# A helical minibinder against a Brucella nuclear transport factor 2 family protein

The starting design is a 66-residue minibinder that lays its second helix against a Brucella nuclear transport factor 2 family protein. All structures and changes in binding described here come from computation, not experiment.

Target sequence: MNVETFLQADRLRHDAFIAGDTDVLNRLMADECLYIHTTGNIDRKDELINKIASRALIYHAIENSVDHAILYENNTAIIAGRLRMSLERTGIPAAVHIRYCCAWKHDTTGPQMISWQSTPLAAS

Starting binder: SLTPENKEKFIELMFEYMELTKKNGGDANDFLQIFNDKLYSKEGAPELPFFLMMPQEKIKEIYEKR

Structure prediction before any mutation:
Amino acid sequence: MNVETFLQADRLRHDAFIAGDTDVLNRLMADECLYIHTTGNIDRKDELINKIASRALIYHAIENSVDHAILYENNTAIIAGRLRMSLERTGIPAAVHIRYCCAWKHDTTGPQMISWQSTPLAAS
Amino acid sequence: SLTPENKEKFIELMFEYMELTKKNGGDANDFLQIFNDKLYSKEGAPELPFFLMMPQEKIKEIYEKR
């Protein structure tokens, strides 16, 4: 396994967020995933996917800049970078700029994200 | 930036987004995230320091009691 396998999975996850493709999200997010929002609130996998499926959370655009990608034991990666996003929360538009760090595992079913954490970046 | 005028702006903005969030059926976590997004998206947001100083649990309590 190389780091590009995980980078491609992360790109597919972003595309699935934008498309609202919950089947892809179910494949790419581990059951144990901890999705930590900028407020510190944690969504488990089903909580996040339900928000996307119900359109309580809609992603319109994601601009991703990967800053670091670290491979461990051929089956685990840490990816850190920055996102600029256009989204809606409960129908209310937002523009979001964050530093993120996420972790991925790879098993017989493929790459799966096990954690996501983000910190807000100032608008300038 | 920690002026009485900016505190008044913060309080006004907070209640504006509380009402908007409630109207759209959001809960207290939705409100916190929406308000957080709004404040961080503004360059030089003079209201942001008041948000950072207020405990999130207190903000949630205010939201739930309105």
């Amino acid at each position: 396994m190389n780091v590009e396998t995980f980078l491609q999975a992360d790109r597919l996850r972003h595309d699935a967020f934008i498309a609202g493709d919950t089947d892809v999200l179910n494949r790419l997010m581990a059951d144990e995933c901890l999705y930590i929002h900028t407020t510190g609130n944690i969504d488990r996998k089903d909580e996040l996917i339900n928000k996307i499926a119900s359109r309580a959370l809609i992603y319109h655009a994601i601009e991703n800049s990967v800053d670091h990608a670290i491979l461990y034991e051929n089956n685990t990666a840490i990816i850190a970078g920055r996102l600029r996003m256009s989204l809606e929360r409960t129908g209310i538009p937002a523009a979001v700029h964050i530093r993120y760090c996420c972790a991925w595992k790879h098993d017989t079913t493929g790459p799966q994200m096990i954690s996501w954490q983000s910190t807000p970046l100032a608008a300038s | 930036s920690l002026t009485p005028e900016n505190k008044e702006k913060f309080i006004e903005l907070m209640f504006e987004y509380m009402e908007l969030t409630k109207k759209n059926g959001g809960d207290a976590n939705d409100f916190l995230q929406i308000f957080n997004d709004k404040l961080y998206s503004k360059e030089g947001a003079p209201e942001l320091p008041f948000f950072l100083m207020m405990p999130q649990e207190k903000i949630k309590e205010i939201y739930e009691k309105r």

From helix 2, the binder's Gln33 and Asn36 hydrogen-bond to a target loop holding Thr38 and Thr39, while its Asp37 forms a salt bridge with the target's Arg89. Helix 1 rests against the target's Thr90 and Ile92, and helix 4 reaches the backbone of its Thr39.

## Helix 2 at the target's threonine pair

Q33M with E43A gives a poorer predicted binder than the start. The binder's Gln33 hydrogen-bonds to the target's Thr38 and Thr39 and lies against Arg89, whereas binder Glu43 only grazes target Ala123. The variant cannot be placed reliably. Methionine lacks the amide for those bonds, a likely cost, though neither substitution is tested alone.

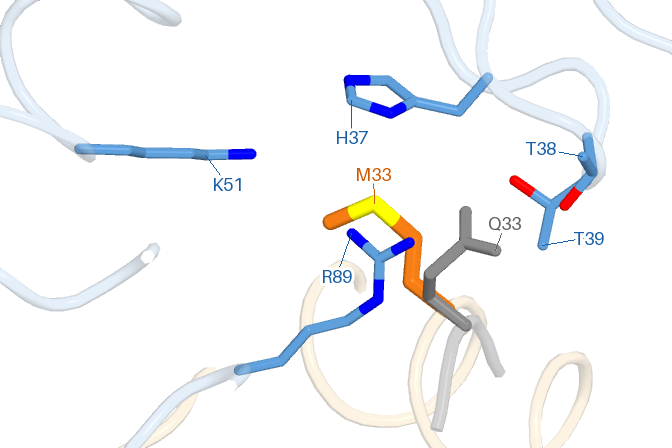
Q33M near the target's Thr38, Thr39 and Arg89, with the old side chain gray, the new one orange and target residues blue. Dashes in these pictures mark polar contacts in a single prediction; a bond that most other predictions lack is treated as absent in the text.

## The edge around the target's Thr90 and Ile92

With L20F and N29E, predicted affinity is much lower. The binder's Leu20 makes a hydrophobic contact with the target's Ile92, and its Asn29 brushes target Asn41. No dependable pose emerges. A rigid ring may fit poorly where leucine sits, but the new charge could equally be responsible.

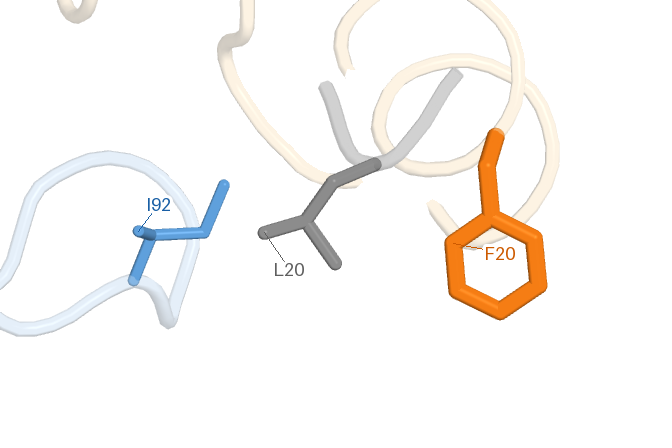
L20F beside the target's Ile92, with the variant overlaid on the earlier pose.

G26R alone makes a far poorer predicted binder. Gly26 sits in a binder loop, just within reach of the target's Thr90, and arginine leaves the placement uncertain. The loop may need glycine's backbone freedom, or there may be no room for a long side chain.

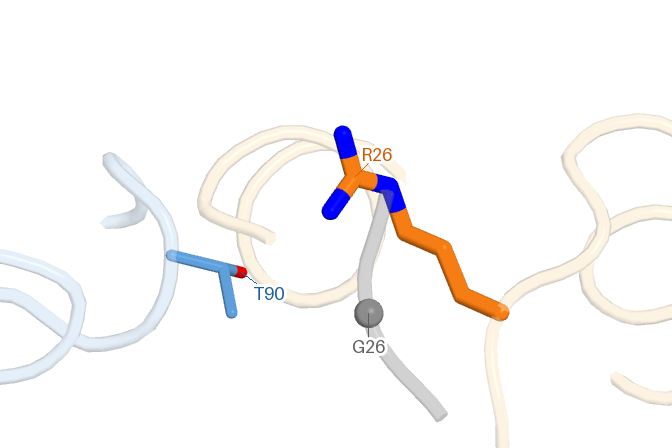
G26R near the target's Thr90, with the variant superimposed on the earlier pose.

Combining N29V and D30E sends predicted affinity sharply lower. The binder's Asp30 rests on the target's Thr90, next to the lightly engaged binder Asn29. The new contacts are unknown because the pose is unreliable. Glutamate lengthens the acid and valine suits helices poorly, so either could disturb this part of helix 2.

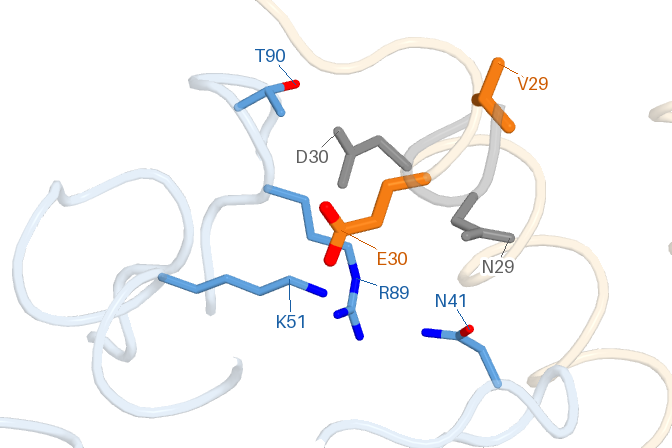
N29V and D30E with the target's Asn41, Lys51, Arg89 and Thr90, the variant overlaid on the earlier pose.

The variant carrying N24L and K42R is a much poorer predicted binder. The binder's Asn24 lies against the target's Thr90 and Ile92, while its Lys42 skims target Ala123. No trustworthy complex results. K42R keeps its charge, so losing the polar amide is the more natural suspect, although that is unproven.

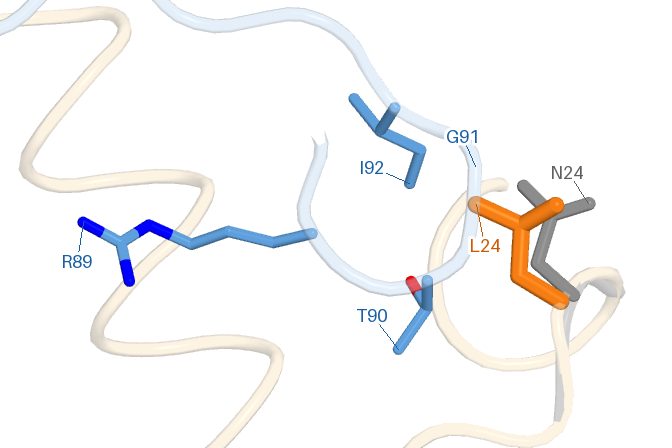
N24L by the target's Thr90 and Ile92, with the variant placed on the earlier pose.

## Binder position 36 facing the target's Thr38

Predicted affinity is far lower with N36F and E64K. The binder's Asn36 hydrogen-bonds to the target's Thr38 and touches Thr39, while binder Glu64 has no lasting contact. The variant finds no clear pose, perhaps because a nonpolar ring is a poor neighbor for the threonine hydroxyls.

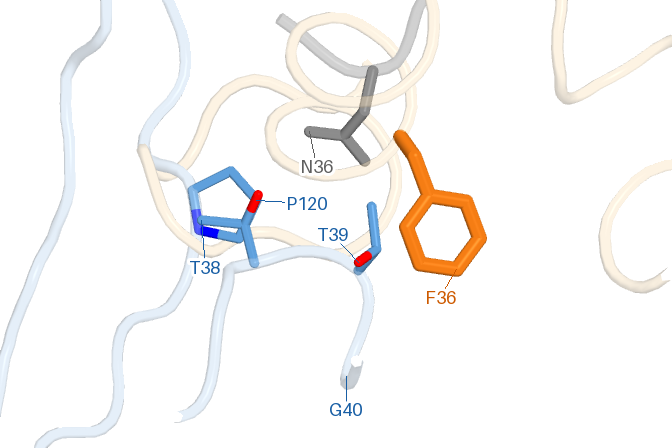
N36F near the target's Thr38, Thr39 and Pro120, with the variant overlaid on the earlier pose.

N36L by itself also yields a far poorer predicted binder, again without a reliable placement. Leucine is close to asparagine in size, which suggests that a purely hydrophobic side chain is unwelcome beside the target's Thr38. The starting design remains the running best.

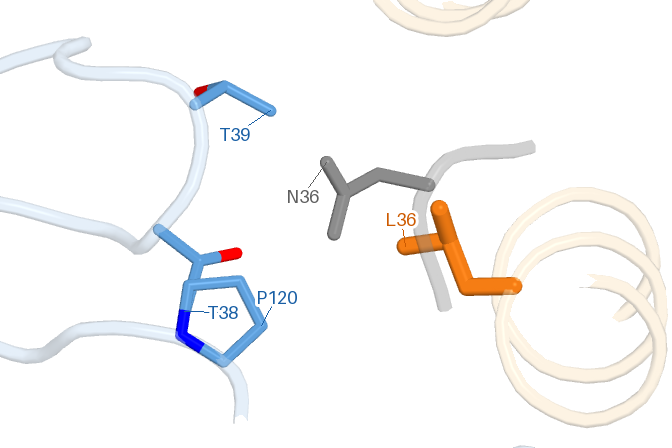
N36L near the target's Thr38, Thr39 and Pro120, with the variant superimposed on the earlier pose.

## The binder's outer positions and helix 2

G44A together with R66F gives higher predicted affinity, and this variant becomes the running best. Neither binder position holds a steady target contact before or after. Elsewhere, the binder's Leu32 now meets the target's Thr39, and its Asp30 leaves target Thr90. A small shift in seating may be involved, but neither substitution can be credited individually.

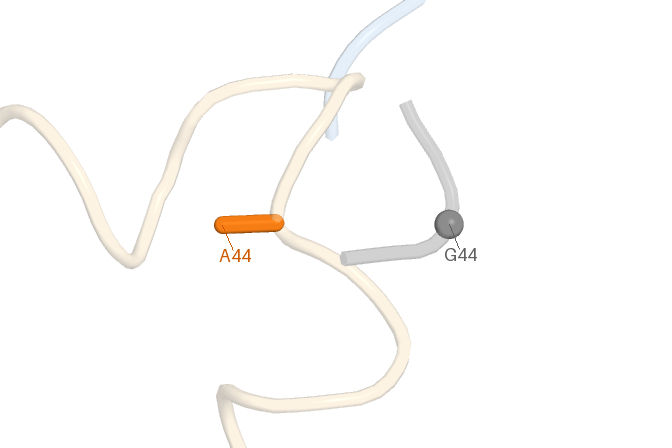
G44A with the old binder overlaid on the new pose and no target residue close enough to draw.

Adding D37E and Q56R produces a much poorer predicted binder. The binder's Asp37 pairs with the target's Arg89 and lies against Ala94 and Val96, while binder Gln56 hydrogen-bonds to the backbone of target Thr39. The pose becomes uncertain. Glutamate keeps the charge but may overreach, and arginine may not reproduce the backbone bond.

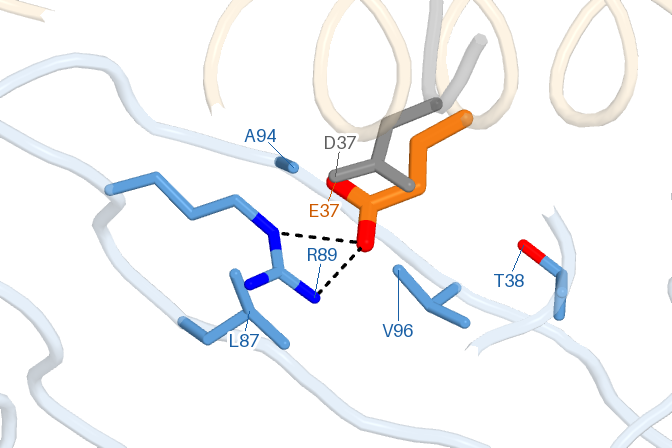
D37E among the target's Thr38, Leu87, Arg89, Ala94 and Val96.

P4E raises predicted affinity and joins G44A and R66F in the running best. Binder position 4 has no persistent target contact as either residue, although the binder's Asp30 returns to the target's Thr90. Glutamate may favor the start of helix 1, but the contacts offer no direct explanation.

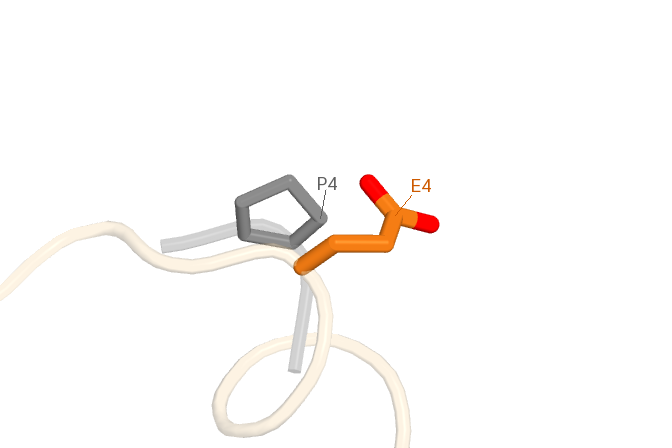
P4E, with no target residue near enough to be shown.

With N29T, predicted affinity is much lower and the binder has no dependable placement. Its Asn29 only brushes the target's Asn41, so that contact hardly accounts for the drop. Asparagine may instead help shape helix 2, which would also fit the paired variants carrying glutamate or valine here.

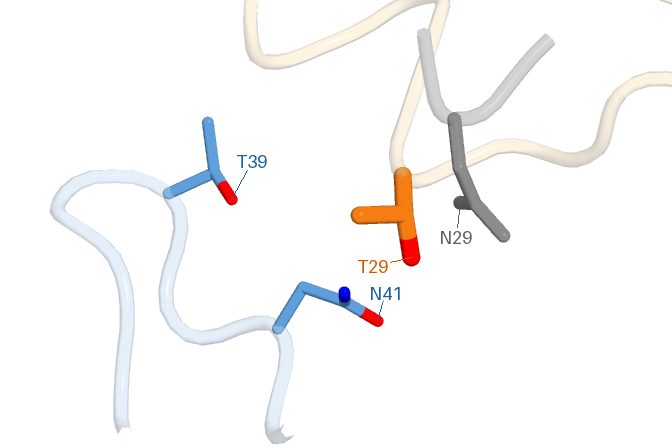
N29T near the target's Thr39 and Asn41, with the variant overlaid on the earlier pose.

## Helix 2 between the target's Thr38 and Arg89

N36Y is a poorer predicted binder than the running best. The tyrosine lies against the target's Thr38, Thr39 and Pro120, but the hydrogen bond to Thr38 is gone, and the binder's Asp37 loses touch with target Val96. The ring seems to gain surface at its neighbor's expense. Its hydroxyl might explain why the penalty is milder than with leucine or phenylalanine, though those are tried in an earlier background.

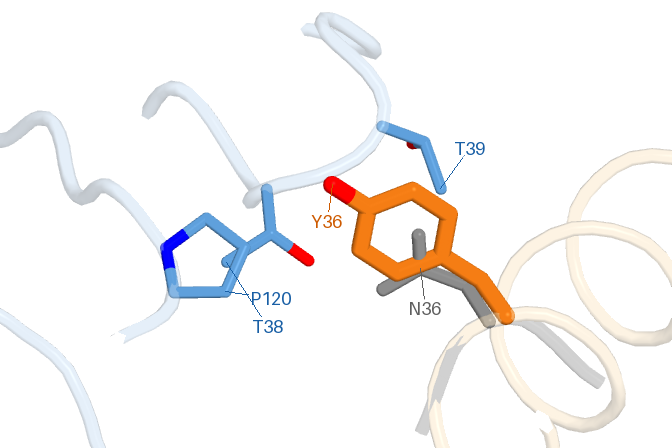
N36Y with the target's Thr38, Thr39 and Pro120.

D37M leaves predicted affinity far lower, and the pose is unresolved. Methionine could in principle suit the target's Ala94 and Val96, but it cannot replace the salt bridge from the binder's Asp37 to target Arg89. Hydrophobic surface appears to be no substitute here.

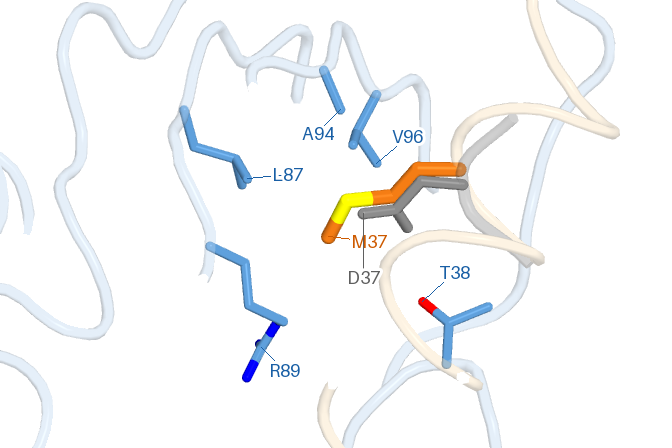
D37M among the target's Leu87, Arg89, Ala94 and Val96.

Pairing N29D with Q33E makes a much poorer predicted binder, with no convincing placement. Both substitutions turn an amide into an acid of similar shape. At binder position 33, this removes the side-chain hydrogen-bond donor facing the target's Thr38 and Thr39. Position 29 is sensitive on its own, however, so the cause is ambiguous.

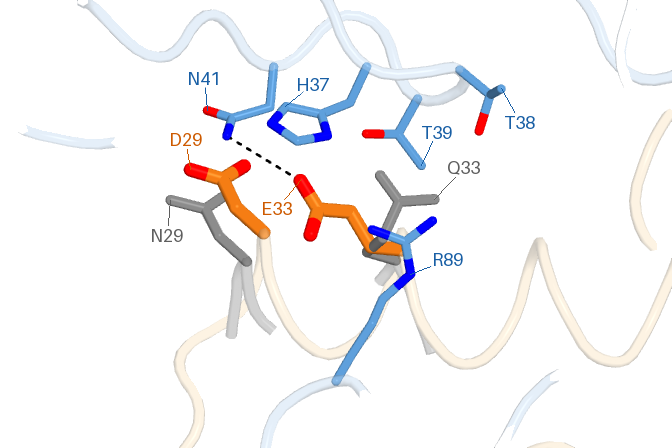
Q33E and N29D near the target's Thr38, Thr39, Asn41 and Arg89.

Predicted affinity falls a long way with D37S, and the binder cannot be positioned with confidence. Serine is small and polar but offers no charge to the target's Arg89. Taken with the methionine and glutamate variants, this suggests a need for a short acid, although the evidence on length comes from a paired substitution.

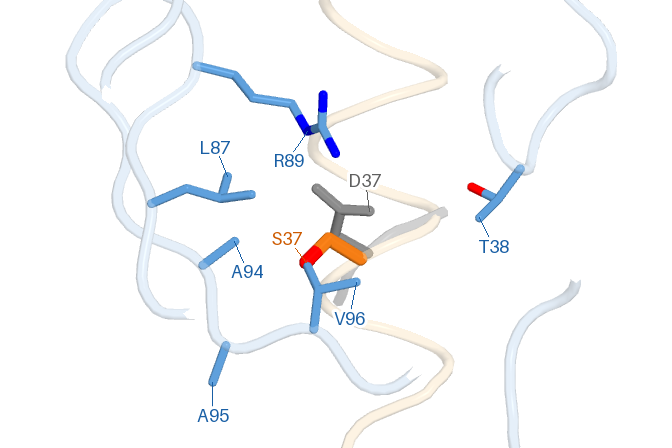
D37S near the target's Arg89, Ala94 and Val96, with the variant overlaid on the earlier pose.

N36S with K58A gives a better predicted binder, and both are kept. The binder's Ser36 only grazes the target's Thr38 and Thr39, without asparagine's hydrogen bond, and binder position 58 has no steady contact either way. That bond is therefore dispensable in this variant. A small polar residue may let helix 2 settle comfortably, but K58A could also contribute.

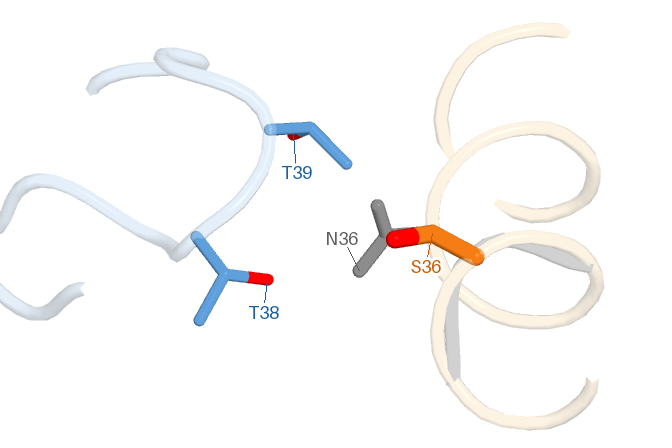
N36S beside the target's Thr38 and Thr39.

## The whole interface

The best design overall carries P4E, N36S, G44A, K58A and R66F. Its predicted affinity is far higher than the start's, and its interface is modelled with confidence.

Final binder: SLTEENKEKFIELMFEYMELTKKNGGDANDFLQIFSDKLYSKEAAPELPFFLMMPQEAIKEIYEKF

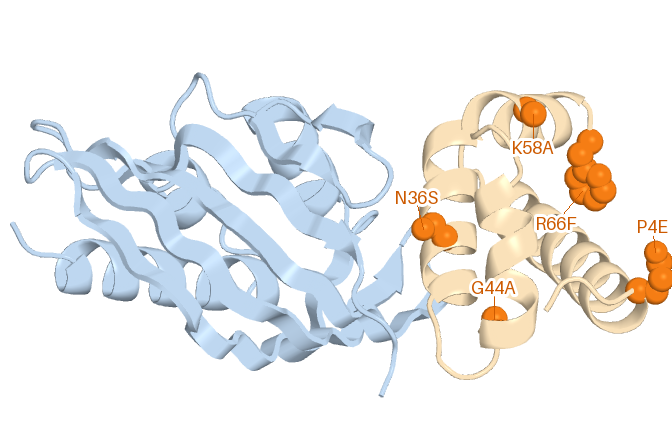
The final complex, with the target pale blue, the binder pale orange and side chains that differ from the start as orange spheres.

The predictions favor a short acid at binder position 37, paired with the target's Arg89, and an amide at position 33 bonding to its Thr38 and Thr39. The binder's Gln56 bonds to the backbone of target Thr39, and its Asn24 now bonds to that of target Thr90. Support for keeping these amides comes from contacts and paired substitutions.

Around this polar center, the binder's Leu20 and Ile34 cover the target's Ile92. Binder Leu32, Tyr40 and Lys42 rest on target Thr39, Pro120 and Ala123, respectively.

At binder position 36, the predictions favor a small polar side chain over leucine or an aromatic ring. They also argue against neutralizing the binder's Asp37 or replacing its Gly26 and Asn29, however light those last contacts look. Every improved variant includes a substitution away from the interface, so the favored approach is to preserve the polar center and vary the surrounding scaffold.